A tryptophan lies among the strands of 4977_t:CDS:1, a protein from Funneliformis, where it forms a hydrophobic patch with nearby phenylalanine, leucine and valine side chains. This protein is our target, and the binder is a 112-residue nanobody.

Target sequence, possibly one domain of the protein: MEPSNTNRKFQLEIVQQPIHARMSGFGEDKGRRPISPLPFVRLRILDGSKPINIDTIDAGLFILQASLHDSQTGLDVTSVNLIGEKFANGQKLEDTSGNLDIWFVYKDLSVRSEGQFFFEFNMICIGW

Starting nanobody: EVQLVESGGGLVQAGGSLRLSCVASGITLKNQILAWYRQPPGNERDWVATIFEDLTQYADSVKGRFTVSRDNAKNTLYLQMNSLEPEDTATYYCWDIIVNIWGQGTLVTVSS

Backbone model:
Amino acid sequence: MEPSNTNRKFQLEIVQQPIHARMSGFGEDKGRRPISPLPFVRLRILDGSKPINIDTIDAGLFILQASLHDSQTGLDVTSVNLIGEKFANGQKLEDTSGNLDIWFVYKDLSVRSEGQFFFEFNMICIGW
Amino acid sequence: EVQLVESGGGLVQAGGSLRLSCVASGITLKNQILAWYRQPPGNERDWVATIFEDLTQYADSVKGRFTVSRDNAKNTLYLQMNSLEPEDTATYYCWDIIVNIWGQGTLVTVSS
């Protein structure tokens, strides 16, 4: 029996969203359009209204999958349009008050087709 | 108190170069997610470049001309700007994304 997760809440915040992307040509590396700026996502884990202590949590067990959606249709276009490393492992990073949060940083994401898009993110916990 | 202070702005002719600095106090920049933004006169702030660990990323309008870097020993973020164009005229800001602190900006003016 897995521990109940109904009392824990995972709060994801996209801190820097892509402004735009341009179409890449098929089969041409120079035709790719990196997503600019790349998104940074912060995870907070709450027990009720209070953040849990994450000092002993292995942030690398959290993996955030990025998927790409067409802004006009809402359709998932990840498989045909999103190129690069679509998964990011969590990292612990410290703010000015010494508080730790889990962050996800994508290193290499591009689009094949020009357009207006938005990201969706799906979190996966490994090692349960 | 965390502060970011930009410097190195000024007047430069088109085709020239400048290096902007952003000196941090109250925080160590090594593990931060850092960005340069610019605000052209009468316009909104536009993203220029990001650096985190070995990741660097640039807006299309500056790619190949601008280089972001960090000197951890000096706790300083840099923006090397080459082949400047009048369209690069703006107030340039550094931003620490994790702590959500901006500098006050440094003005760059590129003349024809």

Numbering runs sequentially along each chain and follows no antibody scheme. All structures and outcomes here are computed rather than measured, so they may be mistaken.

At the start, binder residues I33 in CDR1, T50 and F52 in CDR2, and I97 and I98 in CDR3 cover the patch around the target's W103, F40 and L93. Other binder residues reach the loops that carry target L38, T96 and K107.

## Q57L, I97V and V99L

How does a variant with Q57L, I97V and V99L compare with the starting design? It probably underperforms, so the start is kept.

Binder Q57 in CDR2 hydrogen-bonds to the backbone of target I35 and L38, which a leucine side chain cannot do. I97 rests on the hydrophobic patch, and V99 on target D95 and T96. The variant cannot be placed reliably, and no single mutation can be blamed.

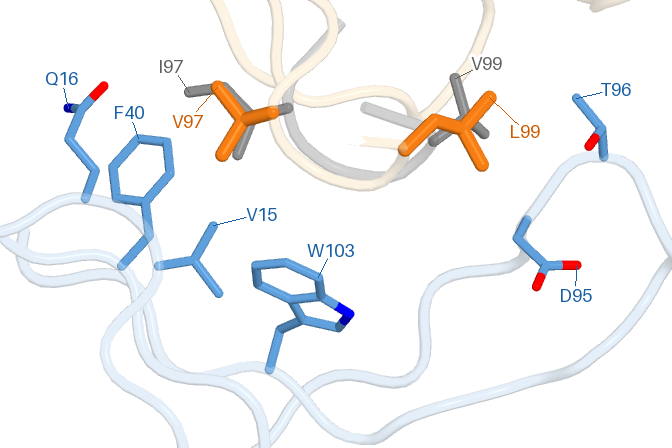
I97V and V99L near target F40, W103, D95 and T96, with old side chains gray, new ones orange and target residues blue. These views use one predicted model apiece and draw its polar contacts as dashes; the text goes by what most predictions agree on, which may be fewer bonds.

## I97E

Is it true that the binder holds the target less well with I97E? Yes, weaker binding is predicted, and I97 stays.

The isoleucine touches target V15, F40 and W103. There is no dependable model of the glutamate, but burying a charge among these nonpolar side chains would plausibly be costly.

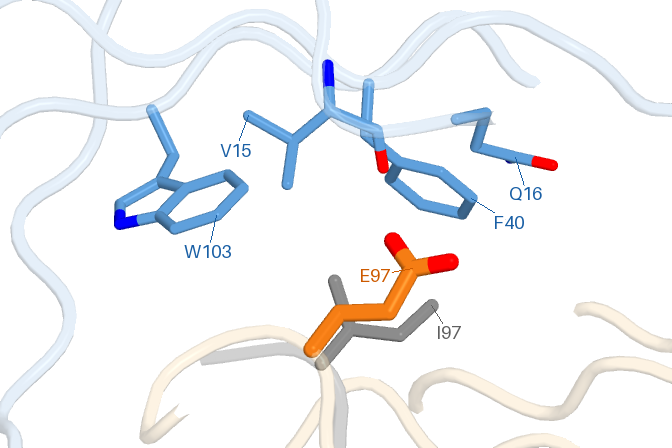
I97E beside target V15, Q16, F40 and W103.

## L55W

Does L55W reduce affinity for the target? No, it is predicted to raise it, and this becomes the best design so far.

At this CDR2 position, leucine touches only target K107. Tryptophan keeps that contact, reaches target L38 and F40, and hydrogen-bonds to the K107 backbone. A broad ring carrying a hydrogen-bond donor seems to suit this spot.

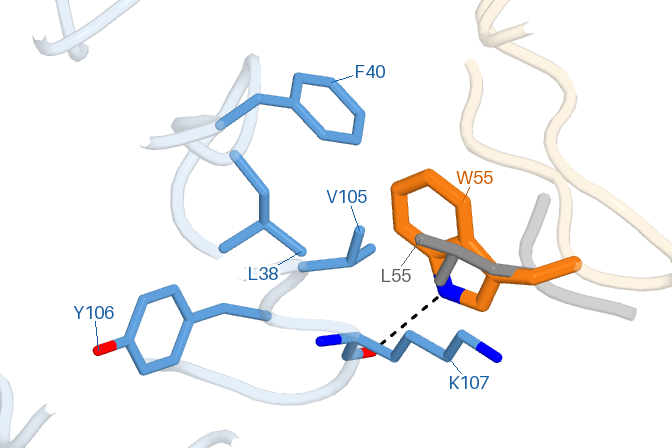
L55W with target L38, F40 and K107.

## I98W

Should we expect I98W to enhance or reduce affinity? It is expected to reduce it greatly, and is not kept.

Binder I98 fits against target L93, D95 and W103. The variant has no convincing modelled arrangement, so we can only infer that tryptophan is too bulky here.

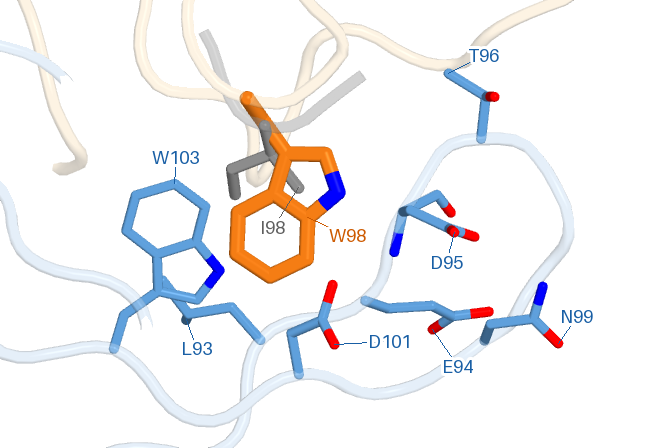
I98W near target L93, D95 and W103.

## W55Y

Does the W55Y variant bind less well than the best design so far? Yes, far less well in the prediction, so W55 remains.

Tyrosine may be unable to match both the tryptophan's packing on target L38 and F40 and its bond to the K107 backbone. No reliable structure confirms this, but an aromatic ring alone appears insufficient.

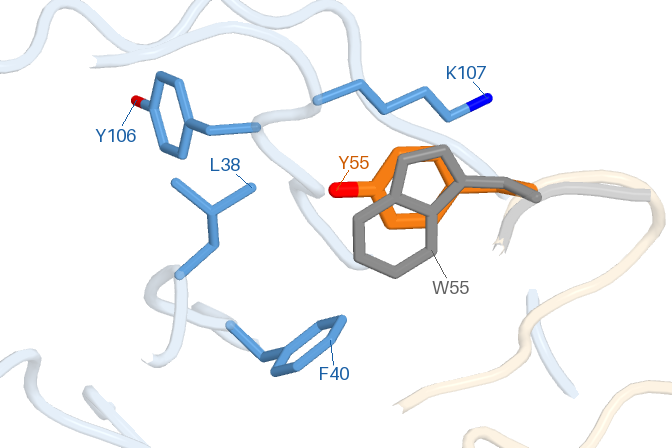
W55Y beside target L38, F40 and K107.

## I98V

How would I98V change the interaction? It is predicted to strengthen it, so V98 joins W55 in the best design so far.

Valine, one carbon smaller, still meets target L93 and W103 but no longer touches D95. Perhaps it preserves the useful hydrophobic packing without pressing a nonpolar group against that charged residue.

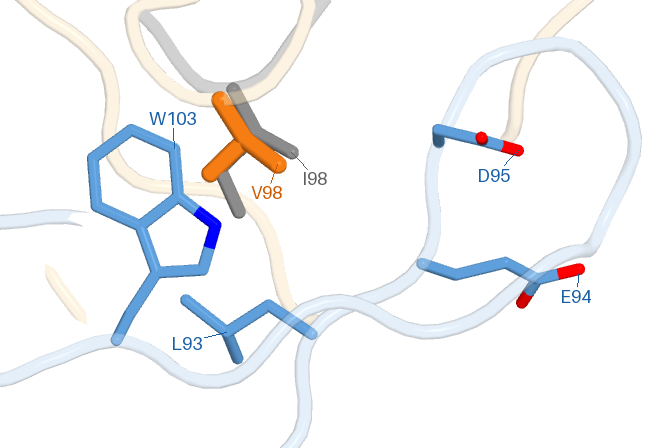
I98V with target L93, D95 and W103.

## T56I

How does T56I measure up against the best design so far? It probably matches it, and is not adopted.

Neither threonine nor isoleucine makes a lasting contact with the target from this CDR2 position. A residue can sit between two interface residues and still contribute little itself.

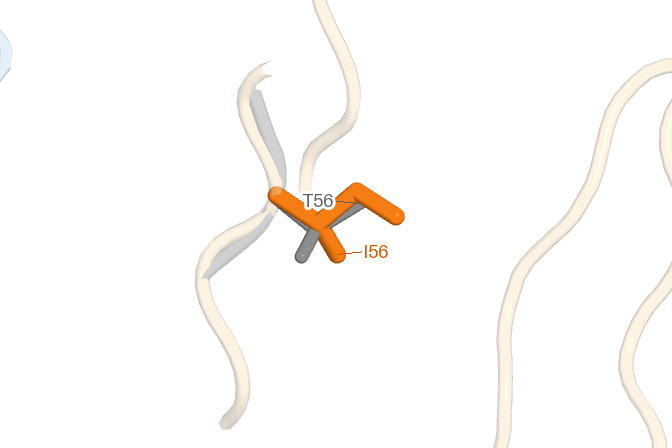
T56I, with no target residue near enough to be drawn.

## T50L

Is it true that T50L leaves the binder with a weaker hold? Yes, a much weaker one is predicted, and T50 is retained.

The small, polar threonine lies against target F40. Leucine might look like a natural partner for that ring, yet the variant finds no trustworthy placement. The longer side chain may simply lack room.

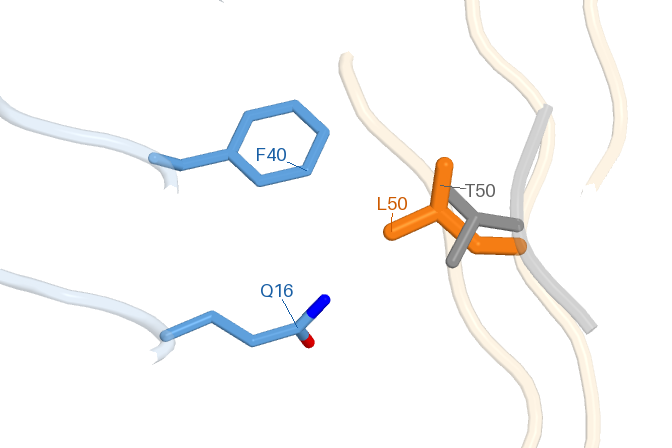
T50L beside target Q16 and F40.

## V99N

Does V99N lower affinity? No, predicted affinity stays about the same, and the best design so far is unchanged.

Asparagine touches target D95 and T96 as valine does, and adds a hydrogen bond to the T96 backbone. A polar group must give up water to make such a bond, which may cancel the benefit.

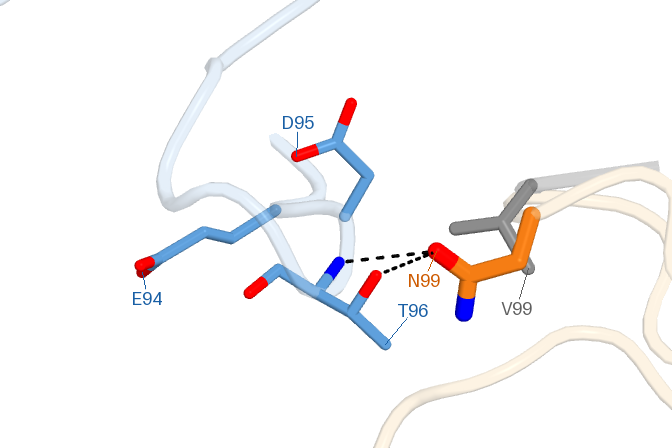
V99N near target E94, D95 and T96.

## W55I, V98I and V99K

Are W55I, V98I and V99K together likely to enhance or reduce affinity? A large reduction is expected, and none is kept.

The variant removes the tryptophan that bonds to target K107, restores the less favored isoleucine beside target L93 and W103, and introduces lysine where valine meets target D95 and T96. It yields no dependable complex, and the three effects cannot be separated.

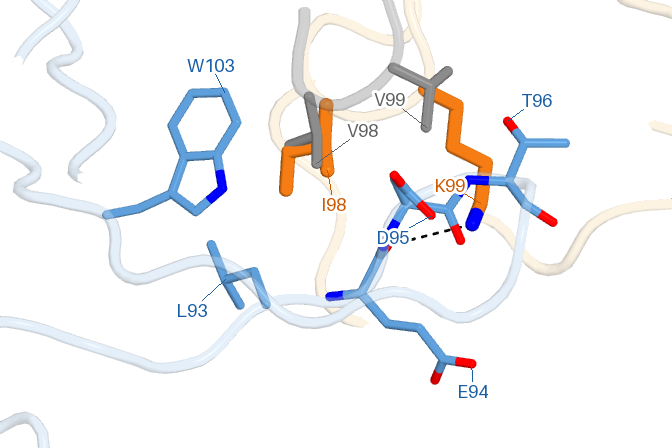
V99K and V98I with target L93, D95, T96 and W103.

## I33L, T50S and F52H

Does a variant carrying I33L, T50S and F52H bind less well? Yes, according to the prediction, so it is set aside.

Binder L33 keeps the isoleucine's contacts and adds target V105, but S50 only grazes target F40. H52 hydrogen-bonds to target Q91 while losing L93 and K107. Elsewhere, binder Q32 loses its bond to the target E94 backbone, and binder E53 its salt bridge to target K107. Thinner packing and these lost polar links may both contribute.

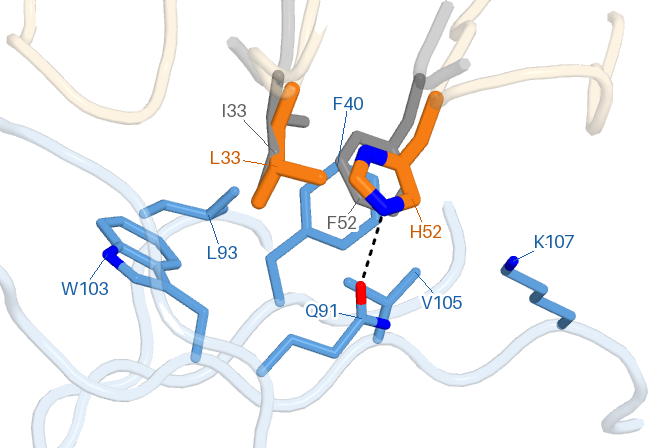
I33L and F52H among target F40, Q91, L93 and V105.

## I33W, F52M and Y58F

What would I33W, F52M and Y58F do to the interaction? They are predicted to weaken it sharply, and are not carried forward.

Binder W33 keeps target F40 but trades L93 and W103 for L38, V105 and K107. M52 has none of the phenylalanine's steady contacts, and F58 loses a faint touch on target S36. Binder D60 gains a salt bridge to target R33, while the polar links from binder Q32 and E53 vanish and I97 leaves target V15. Such scattered changes suggest that the whole nanobody shifts.

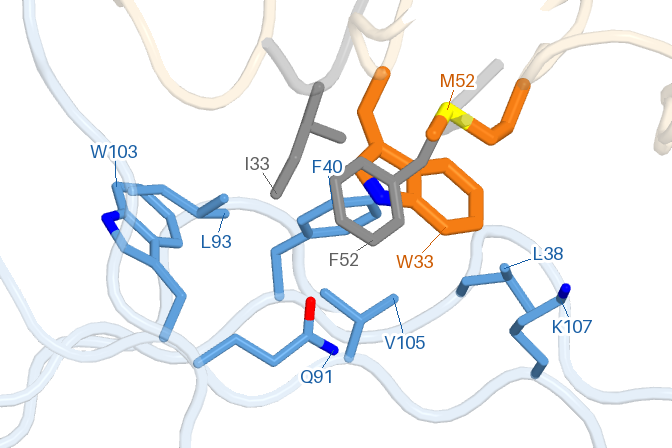
I33W and F52M near target L38, F40, L93, W103 and K107.

## I27Y, Y58L and V99N

How does the binder fare with I27Y, Y58L and V99N? It probably outperforms the best design so far, and all three are carried forward.

In CDR1, Y27 rests on target T96, where isoleucine only brushes D95. Binder N99 again bonds to the T96 backbone, L58 makes no lasting contact, and F52 loses target K107. Since V99N alone changes little, the gain presumably involves one or both of the other mutations, possibly in concert with it.

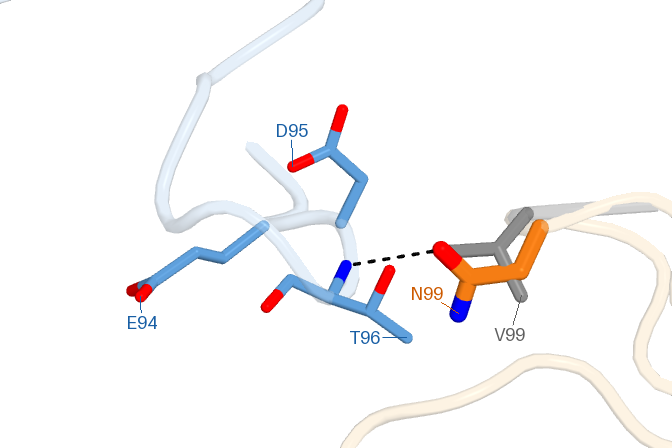
V99N alongside target E94, D95 and T96.

## Y27I, Q32R and W55L

Is it true that binding suffers with Y27I, Q32R and W55L? Yes, it is predicted to fall steeply, so the variant is dropped.

Binder I27 still touches target T96, and R32 keeps the bond to the target E94 backbone. L55 retains target L38 but loses both its packing and its hydrogen bond at K107. Binder I33 also leaves target W103, and T50 loses a bond to target Q16. Removing the tryptophan is a likely contributor, given its earlier benefit on its own.

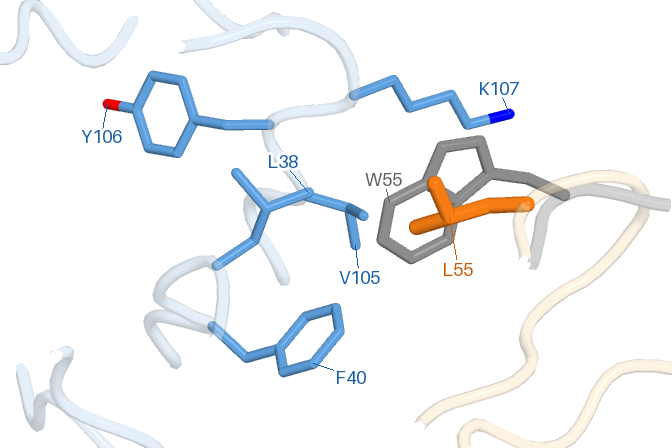
W55L with target L38, F40 and K107.

## A35I, V98G and N99D

Do A35I, V98G and N99D reduce affinity? Yes, by a wide margin in the prediction, and none is adopted.

Binder position 35 barely reaches target Q16 either way. G98 gains a backbone bond to target R42 but has no side chain to cover L93 and W103. D99 bonds to target T96, yet brings its negative charge close to D95. Binder K30 gains a salt bridge to target E94, while binder Q32, T50 and E53 lose their polar links. Lost packing and charge repulsion plausibly outweigh the new bonds.

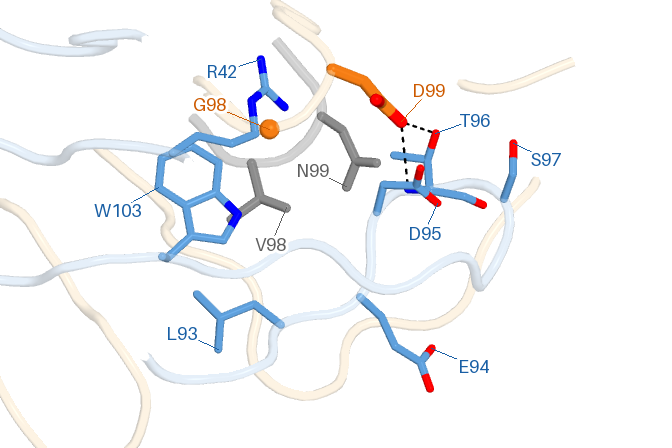
N99D and V98G near target R42, L93, D95, T96 and W103.

## Y27I, Q32R and N99W

Would Y27I, Q32R and N99W be expected to raise or lower affinity? They are expected to lower it greatly, so the best design so far stands.

The three replaced residues all engage the target from E94 to T96. Tryptophan might crowd this stretch, but with no reliable structure, the contacts cannot explain the result.

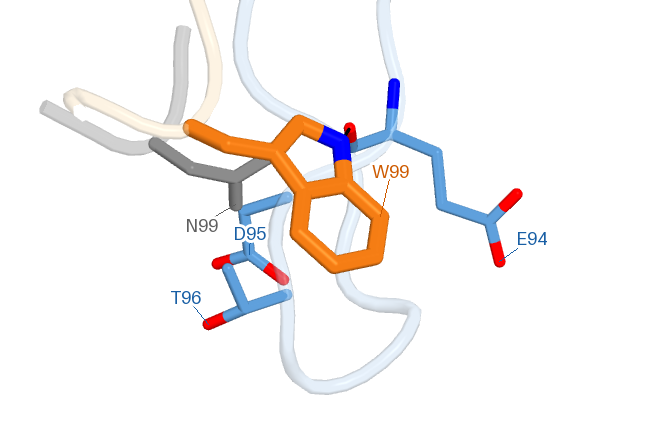
N99W beside target E94, D95 and T96.

## What the target asks of a binder

The best design overall carries I27Y, L55W, Y58L, I98V and V99N. It is predicted to bind far better than the start, with moderate confidence in its modelled interface.

Final nanobody: EVQLVESGGGLVQAGGSLRLSCVASGYTLKNQILAWYRQPPGNERDWVATIFEDWTQLADSVKGRFTVSRDNAKNTLYLQMNSLEPEDTATYYCWDIVNNIWGQGTLVTVSS

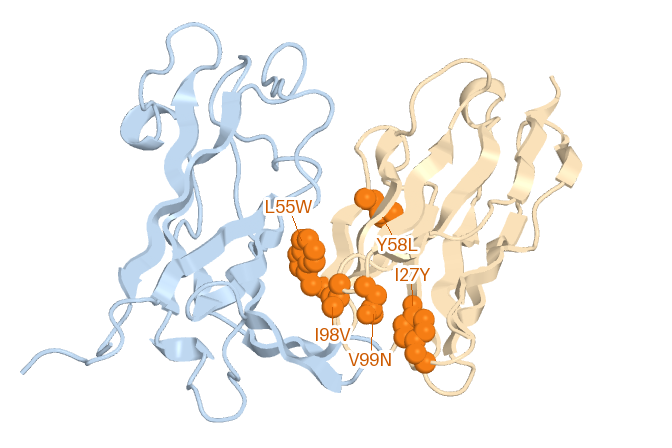
The whole final complex, with the target pale blue, the binder pale orange and side chains that differ from the start as orange spheres.

The predictions favor a closely fitted hydrophobic cover over target F40, L93 and W103, supplied by binder I33, F52, I97 and V98, with a compact threonine at 50. The clearest single gains come from valine at 98 and from tryptophan at 55, which combines packing with a bond to the target K107 backbone.

Around this core, the favored design uses polar residues. Binder Q32, Q57 and N99 bond to the target backbone, and E53 pairs with target K107, while Y27 rests on target T96. Their individual value is less certain.

The predictions argue against a negative charge at binder position 97, extra bulk at 50 or 98, and replacing W55, even with tyrosine. More tentatively, since the evidence comes from combined mutations, they discourage replacing F52, trimming position 98 to glycine, or placing an acidic side chain beside target D95.